User: The target is a nucleotidyltransferase family protein from Mucilaginibacter.

Target sequence: MLHPIIQAQLPIIVRLFETHNVKRAYAFGSVINDNFNDSSDIDLLVDFDDTVNTLDRGRIWWDLHDELRSLFNREVDLLINGSLKNPYLRADIDEKKQLIYAA

Starting nanobody, numbered sequentially along the chain: QVQLVESGGGLVQSGDSLRLSCTASGRAIRLLTIGWYRQAPGKRRELVADINPGGSIQYADSVKGRFTISRDNTKDTVYLQMNSLKPEDTAVYYCNAFDDWYGQFYWGKGTQVTVSS

Predicted starting complex, target first:
């Protein structure tokens, strides 16, 4: 279940994903398992649209990350799905993640 | 967690040279795509140069032939040698790293470079 902190902000989050070339986004970690508290980070996994090249990806990630931190007033772990090479972390996230946005 | 600390910024005259350094901690730089972005007043951030774990380098067209990126894996440090500086190079320069093991970017706090005419 998606934690209320995400649900309450969902219209804004969707607009941020739309304006930052995000194709898909998932939540994982404490925001989907009811362990979320005042010290928790927001854990997100994103796929950027295929038209985002390597020259633009870092800038777009940085702009999106800043907006998300401002929105939630806390740290955001913003991971890029297609570039995550750690197989144990990927398997754990893939088992538990929840889709929150698809373009 | 990767931490990046820039140094070497300052005020110089047009035509001068300047060398920026960025030291990484929390991860060996040989495992990172590491380099530099800059942001001039009123402009968006742009890639200046980076070097990937395999040693491949890319440069922005605006700095090719004038800037050289290099790294010292034993000191976990990346350098940007900036020659023939122009007023248009005035910006905050940010060290940037991408760690594909975790799929995540990291940024330094930046160092100011100001080139007077």
């Amino acid at each position: 279940m998606l934690h209320p902190i995400i649900q309450a902000q969902l219209p804004i989050i969707v607009r941020l994903f739309e304006t930052h070339n995000v194709k898909r986004a998932y939540a994982f970690g404490s925001v989907i398992n009811d362990n979320f508290n005042d010290s928790s980070d927001i854990d997100l996994l994103v796929d950027f649209d295929d038209t985002v090249n390597t020259l633009d990806r870092g800038r777009i990630w940085w702009d999106l990350h800043d907006e998300l931190r401002s929105l939630f007033n806390r740290e955001v772990d913003l991971l890029i799905n297609g570039s995550l090479k750690n197989p144990y972390l990927r398997a754990d996230i893939d088992e538990k993640k929840q889709l929150i946005y698809a373009a | 967690q990767v931490q990046l600390v820039e140094s070497g910024g300052g005020l110089v005259q047009s035509g001068d040279s300047l060398r920026l350094s960025c030291t990484a901690s929390g991860r060996a730089i040989r495992l990172l795509t590491i380099g530099w972005y800059r942001q001039a007043p009123g402009k968006r951030r742009e890639l200046v140069a980076d070097i990937n774990p395999g040693g491949s380098i890319q440069y922005a067209d605006s700095v090719k032939g004038r800037f050289t990126i290099s790294r010292d894996n034993t000191k976990d440090t990346v350098y940007l040698q900036m020659n023939s500086l122009k007023p248009e190079d005035t910006a905050v320069y940010y060290c940037n790293a991408f760690d594909d093991w975790y799929g995540q970017f990291y940024w330094g706090k930046g160092t100011q470079v100001t080139v007077s005419s």

Model: All the structures and binding effects that follow come from computation rather than measurement.

User: What does F98I+Y102F do in the nanobody's CDR3?

Model: It ranks worse than the starting design. The binder's Phe98 rests against target Arg57, Ile80 and Ser83, whereas Ile98 keeps no consistent contact. Position 102 only grazes the target as either Tyr or Phe. Losing the ring at 98 is the likelier cause, though the substitutions are not separated.

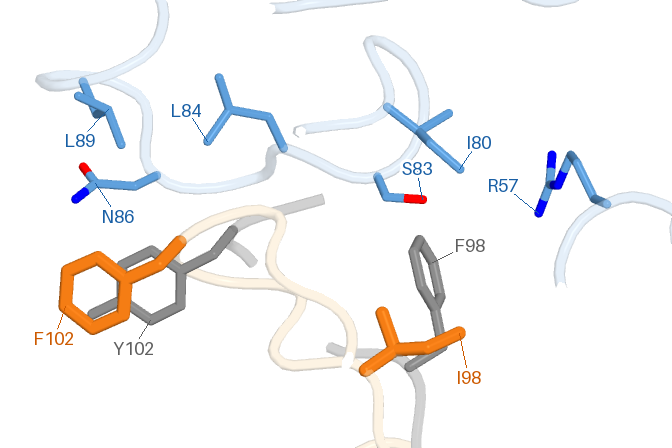
F98I+Y102F near target Arg57, Ile80, Ser83 and Leu84, with old side chains in gray, new ones in orange and target residues in blue. The close-ups each come from a single predicted structure, whose polar contacts are dashed; some don't hold up in repeat predictions, and the text doesn't count them.

User: What about F105Y, also in CDR3?

Model: This is a predicted gain, and it becomes the best design so far. Phe105 lies against target Gly58, Trp61 and Ile80. Tyr105 keeps that packing, adds contact with Arg57, and hydrogen-bonds to Arg57 and the Gly58 backbone. The added hydroxyl seems to find polar partners while the ring stays seated.

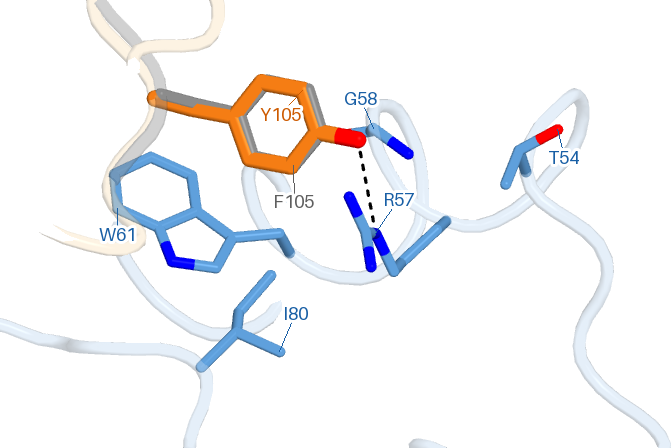
F105Y with target Arg57, Gly58, Trp61 and Ile80.

User: With Tyr105 carried forward, how does Y105W fare?

Model: Computed binding goes down sharply. Trp105 still touches target Gly58, Trp61 and Ile80, but tyrosine's hydrogen bonds vanish, and both this residue and the binder's Phe98 lose contact with Arg57. The larger ring probably disturbs its neighbour as well as lacking the hydroxyl.

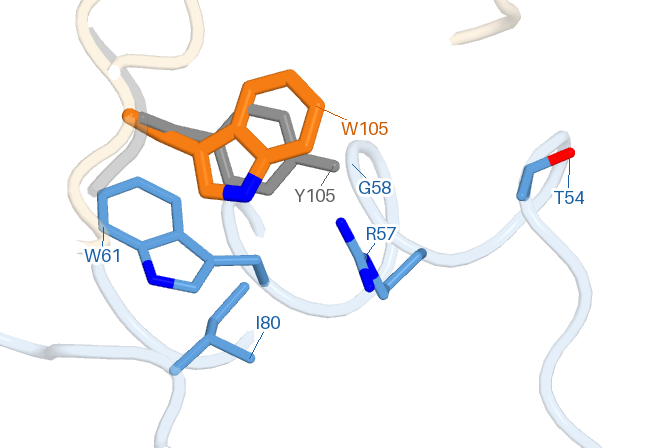
Y105W beside target Arg57, Gly58, Trp61 and Ile80.

User: And D100N+W101Y, earlier in the loop?

Model: The variant is a poorer predicted binder. Asn100 retains the packing and backbone hydrogen bond with target Lys85 but, being neutral, loses aspartate's salt bridge. Tyr101 covers Lys85, Asn86 and Pro87 as tryptophan does, keeping the backbone bond to Asn86 and adding one to Lys85. The missing charge is a plausible cause, but the smaller ring could also contribute.

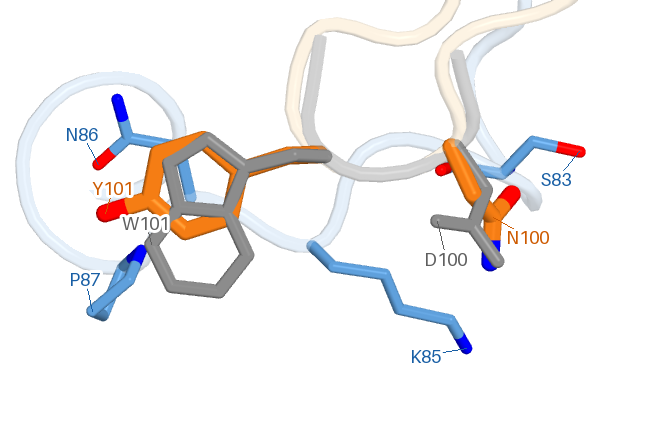
D100N+W101Y with target Lys85, Asn86 and Pro87.

User: What happens with G103E?

Model: It ranks far worse. The binder's Gly103 forms a backbone-to-backbone hydrogen bond with Ile80, on a target strand. With Glu103, the complex has no reliable predicted arrangement, so there are no new contacts to interpret. A long, charged side chain may be hard to fit where the backbones run so close.

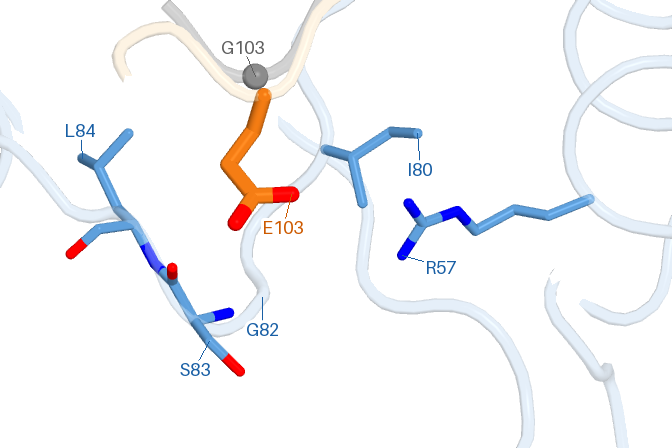
G103E near target Ile80, Ser83 and Leu84.

User: Next door, what does Q104T do?

Model: It is predicted to strengthen binding, so Thr104 joins Tyr105 in the best design so far. Gln104 only brushes target Trp61, Asp77, Leu78 and Leu79. Thr104 hydrogen-bonds to the Leu78 backbone and sits against Leu79. Threonine is short, branched and carries a hydroxyl, which likely suits lying alongside a strand.

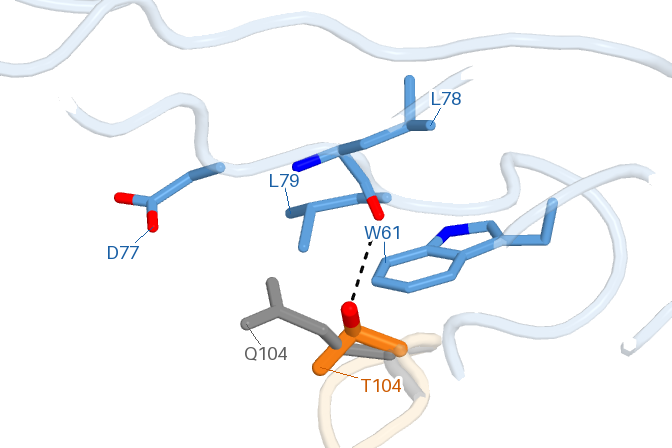
Q104T with target Trp61, Asp77, Leu78 and Leu79.

User: How does G103M compare with that design?

Model: It brings a large predicted loss. Met103 keeps glycine's backbone bond to target Ile80 and adds packing against Ile80, Ser83 and Leu84, so the contacts alone do not explain the result. One possibility is that a side chain this long fits only with strain.

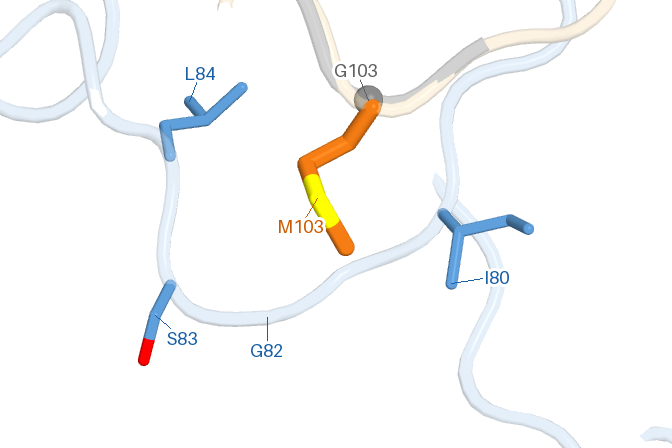
G103M among target Ile80, Ser83 and Leu84.

User: What comes of F98Y+Y105N?

Model: Computed binding falls steeply, and the nanobody cannot be placed with confidence. In the best design so far, Phe98 touches target Arg57 and Ser83, while Tyr105 combines ring packing with hydrogen bonds. Asparagine is polar but too short to stand in for that ring, which may explain the loss. The extra hydroxyl at 98 cannot be judged separately.

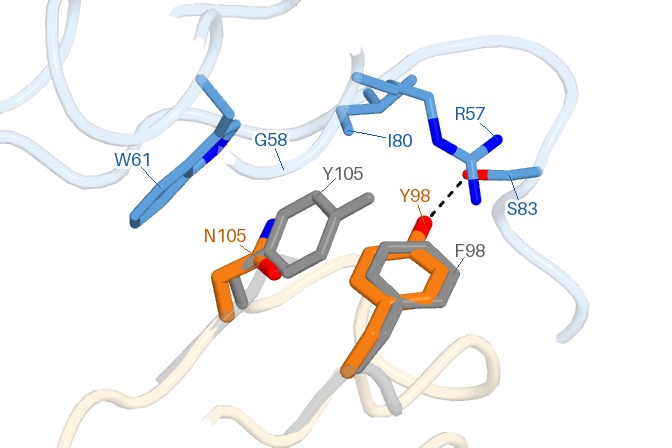
F98Y+Y105N near target Arg57, Gly58, Trp61, Ile80 and Ser83.

User: And F98H on its own?

Model: That ranks worse. His98 hydrogen-bonds to target Arg57 and Ser83, the residues that Phe98 lies against. The broader, nonpolar ring appears to be worth more here, perhaps because new hydrogen bonds must first repay the cost of pulling polar groups out of water.

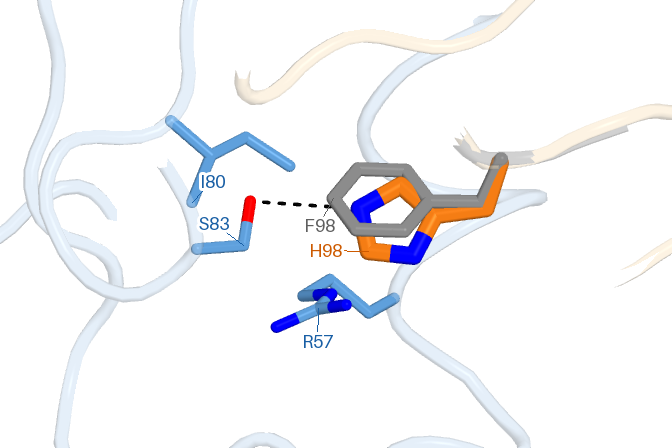
F98H with target Arg57, Ile80 and Ser83.

User: What about G54D+F98L, spanning CDR2 and CDR3?

Model: The pair is predicted to weaken binding. The binder's position 54 makes no lasting target contact as Gly or Asp. Leu98 only skims target Arg57 and gives up phenylalanine's contact with Ser83, although the binder's Gly103 gains a backbone bond to Ser83. Position 98 is the likelier culprit, since a flat ring can lie along arginine more fully than leucine can.

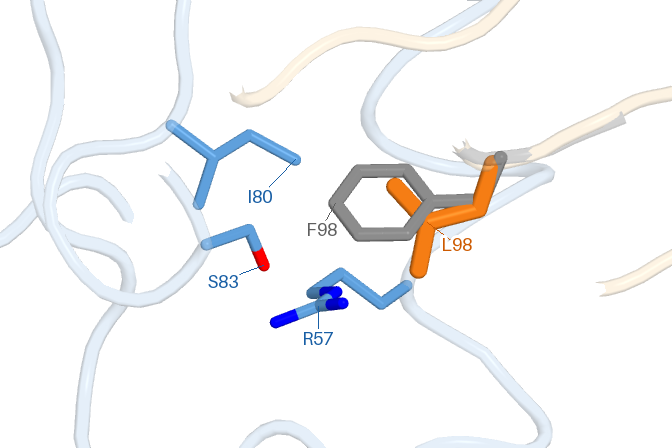
F98L beside target Arg57, Ile80 and Ser83.

User: How does T104R+Y105F turn out?

Model: It is a much poorer predicted binder. Arg104 forms a salt bridge with target Asp77 and still touches Leu79, but lacks threonine's bond to the Leu78 backbone. Phe105 keeps the ring packing without the hydrogen bonds to Arg57 and Gly58. Elsewhere, the binder's framework Leu47 gains contact with target Leu55. The additions apparently cannot make up for the lost hydroxyls, though each substitution's share is unknown.

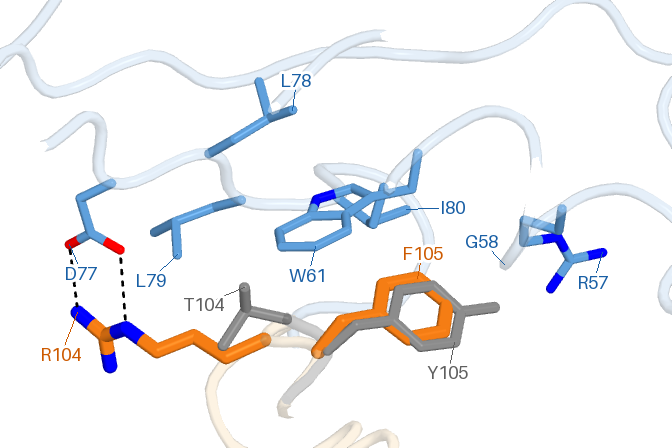
T104R+Y105F with target Arg57, Gly58, Trp61, Asp77, Leu78 and Leu79.

User: What is the result of Q58I+Y105D?

Model: The result is a large predicted loss, with no dependable model of the complex. The binder's Gln58, in CDR2, makes only glancing contact with target Leu55, whereas Tyr105 is closely engaged. Aspartate would remove the ring and put a charge beside target Trp61 and Ile80. That seems the likelier problem, though the pair is not separated.

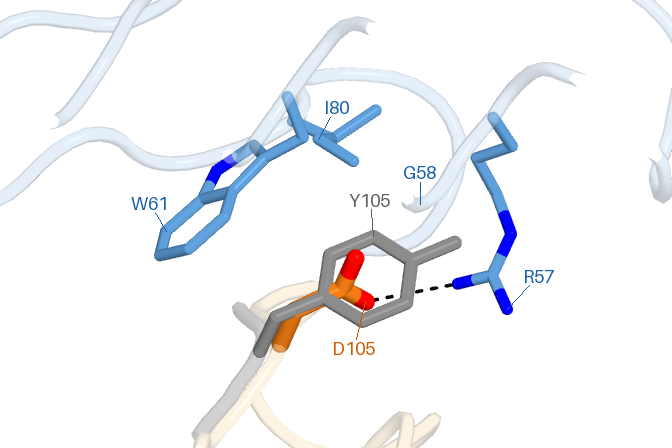
Y105D near target Arg57, Gly58, Trp61 and Ile80.

User: And G103D+Y105F?

Model: This variant ranks far worse, and its placement on the target is uncertain. Phe105 gives up the hydroxyl that helped earlier, but the starting design has Phe there and still docks. That suggests Asp103 adds trouble of its own, by bringing a charge close to the target's Ile80 backbone.

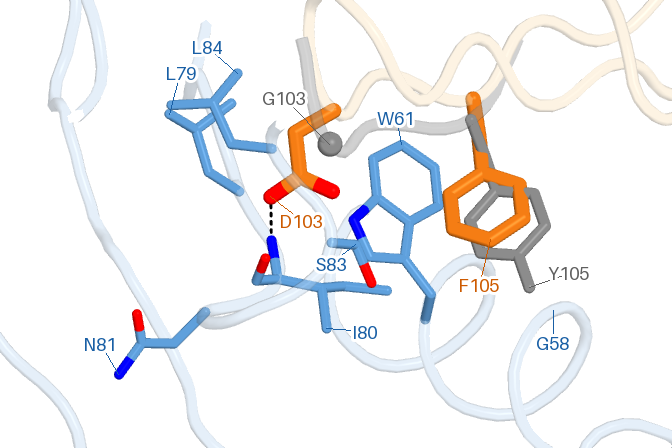
G103D+Y105F near target Gly58, Trp61, Ile80, Ser83 and Leu84.

User: What does F98D+G103L do?

Model: It is predicted to weaken binding greatly, and no trustworthy docked structure emerges. Asp98 could in principle pair with target Arg57, but it removes the ring resting there. Leu103 adds bulk where glycine's backbone meets target Ile80. Either or both could be responsible.

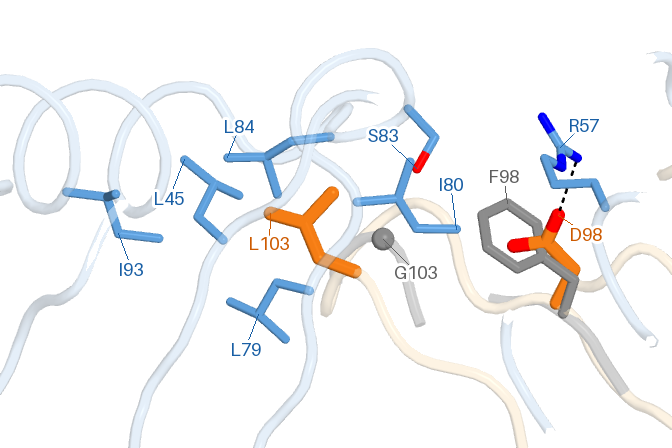
F98D+G103L near target Arg57, Ile80, Ser83 and Leu84.

User: How about T104H alone?

Model: Computed binding drops a long way. His104 lies against target Trp61 and Leu79, but threonine's hydrogen bond to the Leu78 backbone is gone. Gln and Arg also lack that bond, which suggests this position gains more from a short hydroxyl-bearing side chain than from extra reach.

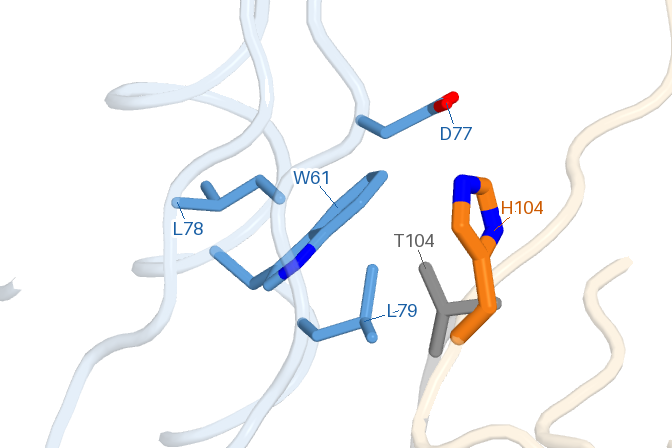
T104H with target Trp61, Asp77, Leu78 and Leu79.

User: What happens with Y102V+G103A?

Model: The variant ranks better, and both substitutions enter the best design so far. Ala103 preserves the backbone bond to target Ile80 and nestles against Ile80, Ser83 and Leu84. Val102, like tyrosine, only grazes Leu79, Leu84 and Leu89, and it no longer reaches Asn86. The binder's Thr104 loses its packing on Leu79.

Methionine at 103 touches the same residues as alanine, so a reasonable inference is that the space fits a methyl group and little more. Still, neither substitution appears alone, and the credit belongs to the pair.

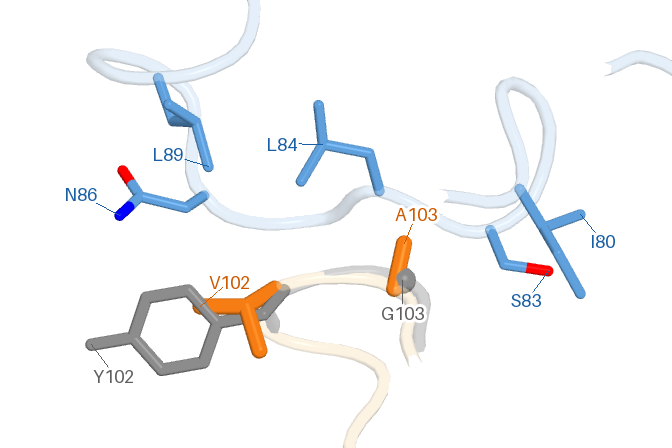
Y102V+G103A with target Ile80, Ser83, Leu84, Asn86 and Leu89.

User: On that design, what does D100E do?

Model: Predicted binding is essentially unchanged, so Asp100 stays. Glu100 reproduces aspartate's salt bridge, packing and backbone bond with target Lys85. Lysine's flexible side chain can probably meet an acid of either length.

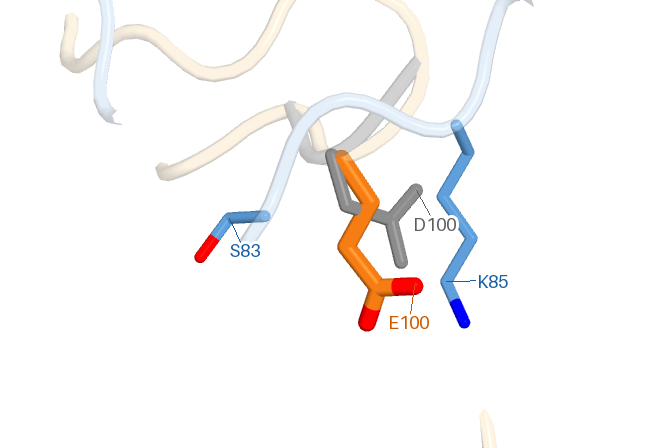
D100E with target Ser83 and Lys85.

User: And Y105L?

Model: It gives a large predicted loss. Leu105 touches only target Trp61, giving up tyrosine's packing on Gly58 and Ile80 and its hydrogen bonds to Arg57 and the Gly58 backbone. Being hydrophobic seems insufficient without the ring's breadth and the hydroxyl's reach.

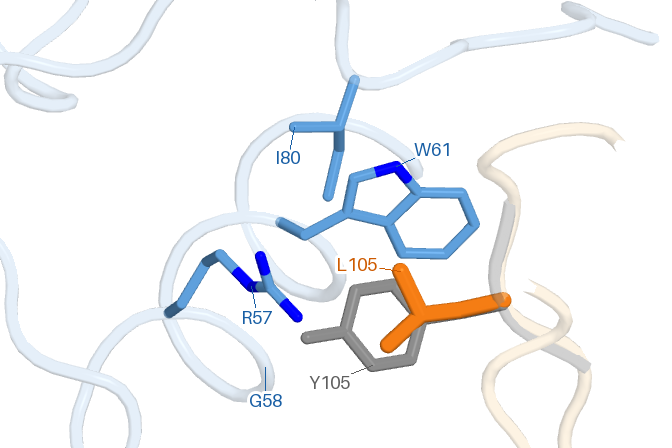
Y105L beside target Arg57, Gly58, Trp61 and Ile80.

User: Which design is best overall?

Model: The one carrying Y102V+G103A+Q104T+F105Y. It ranks far better than the start, and its interface is predicted with confidence.

Final sequence: QVQLVESGGGLVQSGDSLRLSCTASGRAIRLLTIGWYRQAPGKRRELVADINPGGSIQYADSVKGRFTISRDNTKDTVYLQMNSLKPEDTAVYYCNAFDDWVATYYWGKGTQVTVSS

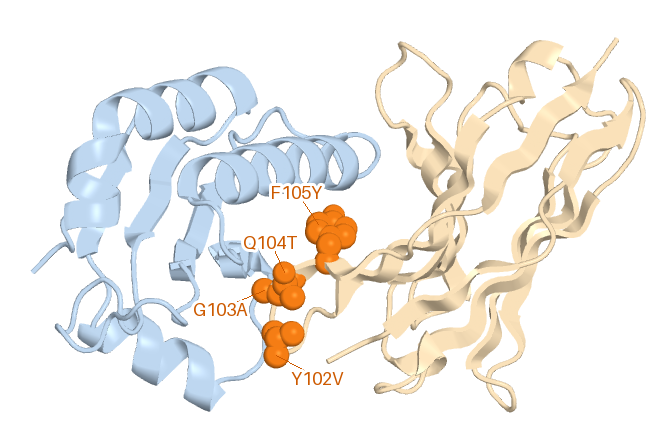
The whole final complex, with the target in pale blue, the binder in pale orange and the side chains that differ from the start as orange spheres.

User: What does this target want from a binder?

Model: The predictions favor a CDR3 that runs close along target Leu78 to Pro87, with aromatic rings against the helix bearing Arg57 and Trp61. On the binder, that means Tyr105 for both packing and hydrogen bonds, Phe98 against Arg57, and Thr104 to reach the Leu78 backbone. Position 103 suits a tiny residue, with Ala favored in combination with Val102, which itself makes little contact. Asp or Glu at 100 pairs with target Lys85, while the binder's Trp101 covers Lys85 to Pro87.

The framework also contributes in the model, though no variant probes it. Binder Tyr37, Arg45, Tyr94 and Trp107 gather around target Trp62, and Arg45 forms salt bridges with Asp63 and Asp66.

The predictions disfavor bulky or acidic residues at 103, larger side chains at 104, and trading away Phe98 or Tyr105. Extra contacts alone are a poor guide: the modelled gains come with side chains that appear to fit the space while preserving the existing ring packing and backbone bonds.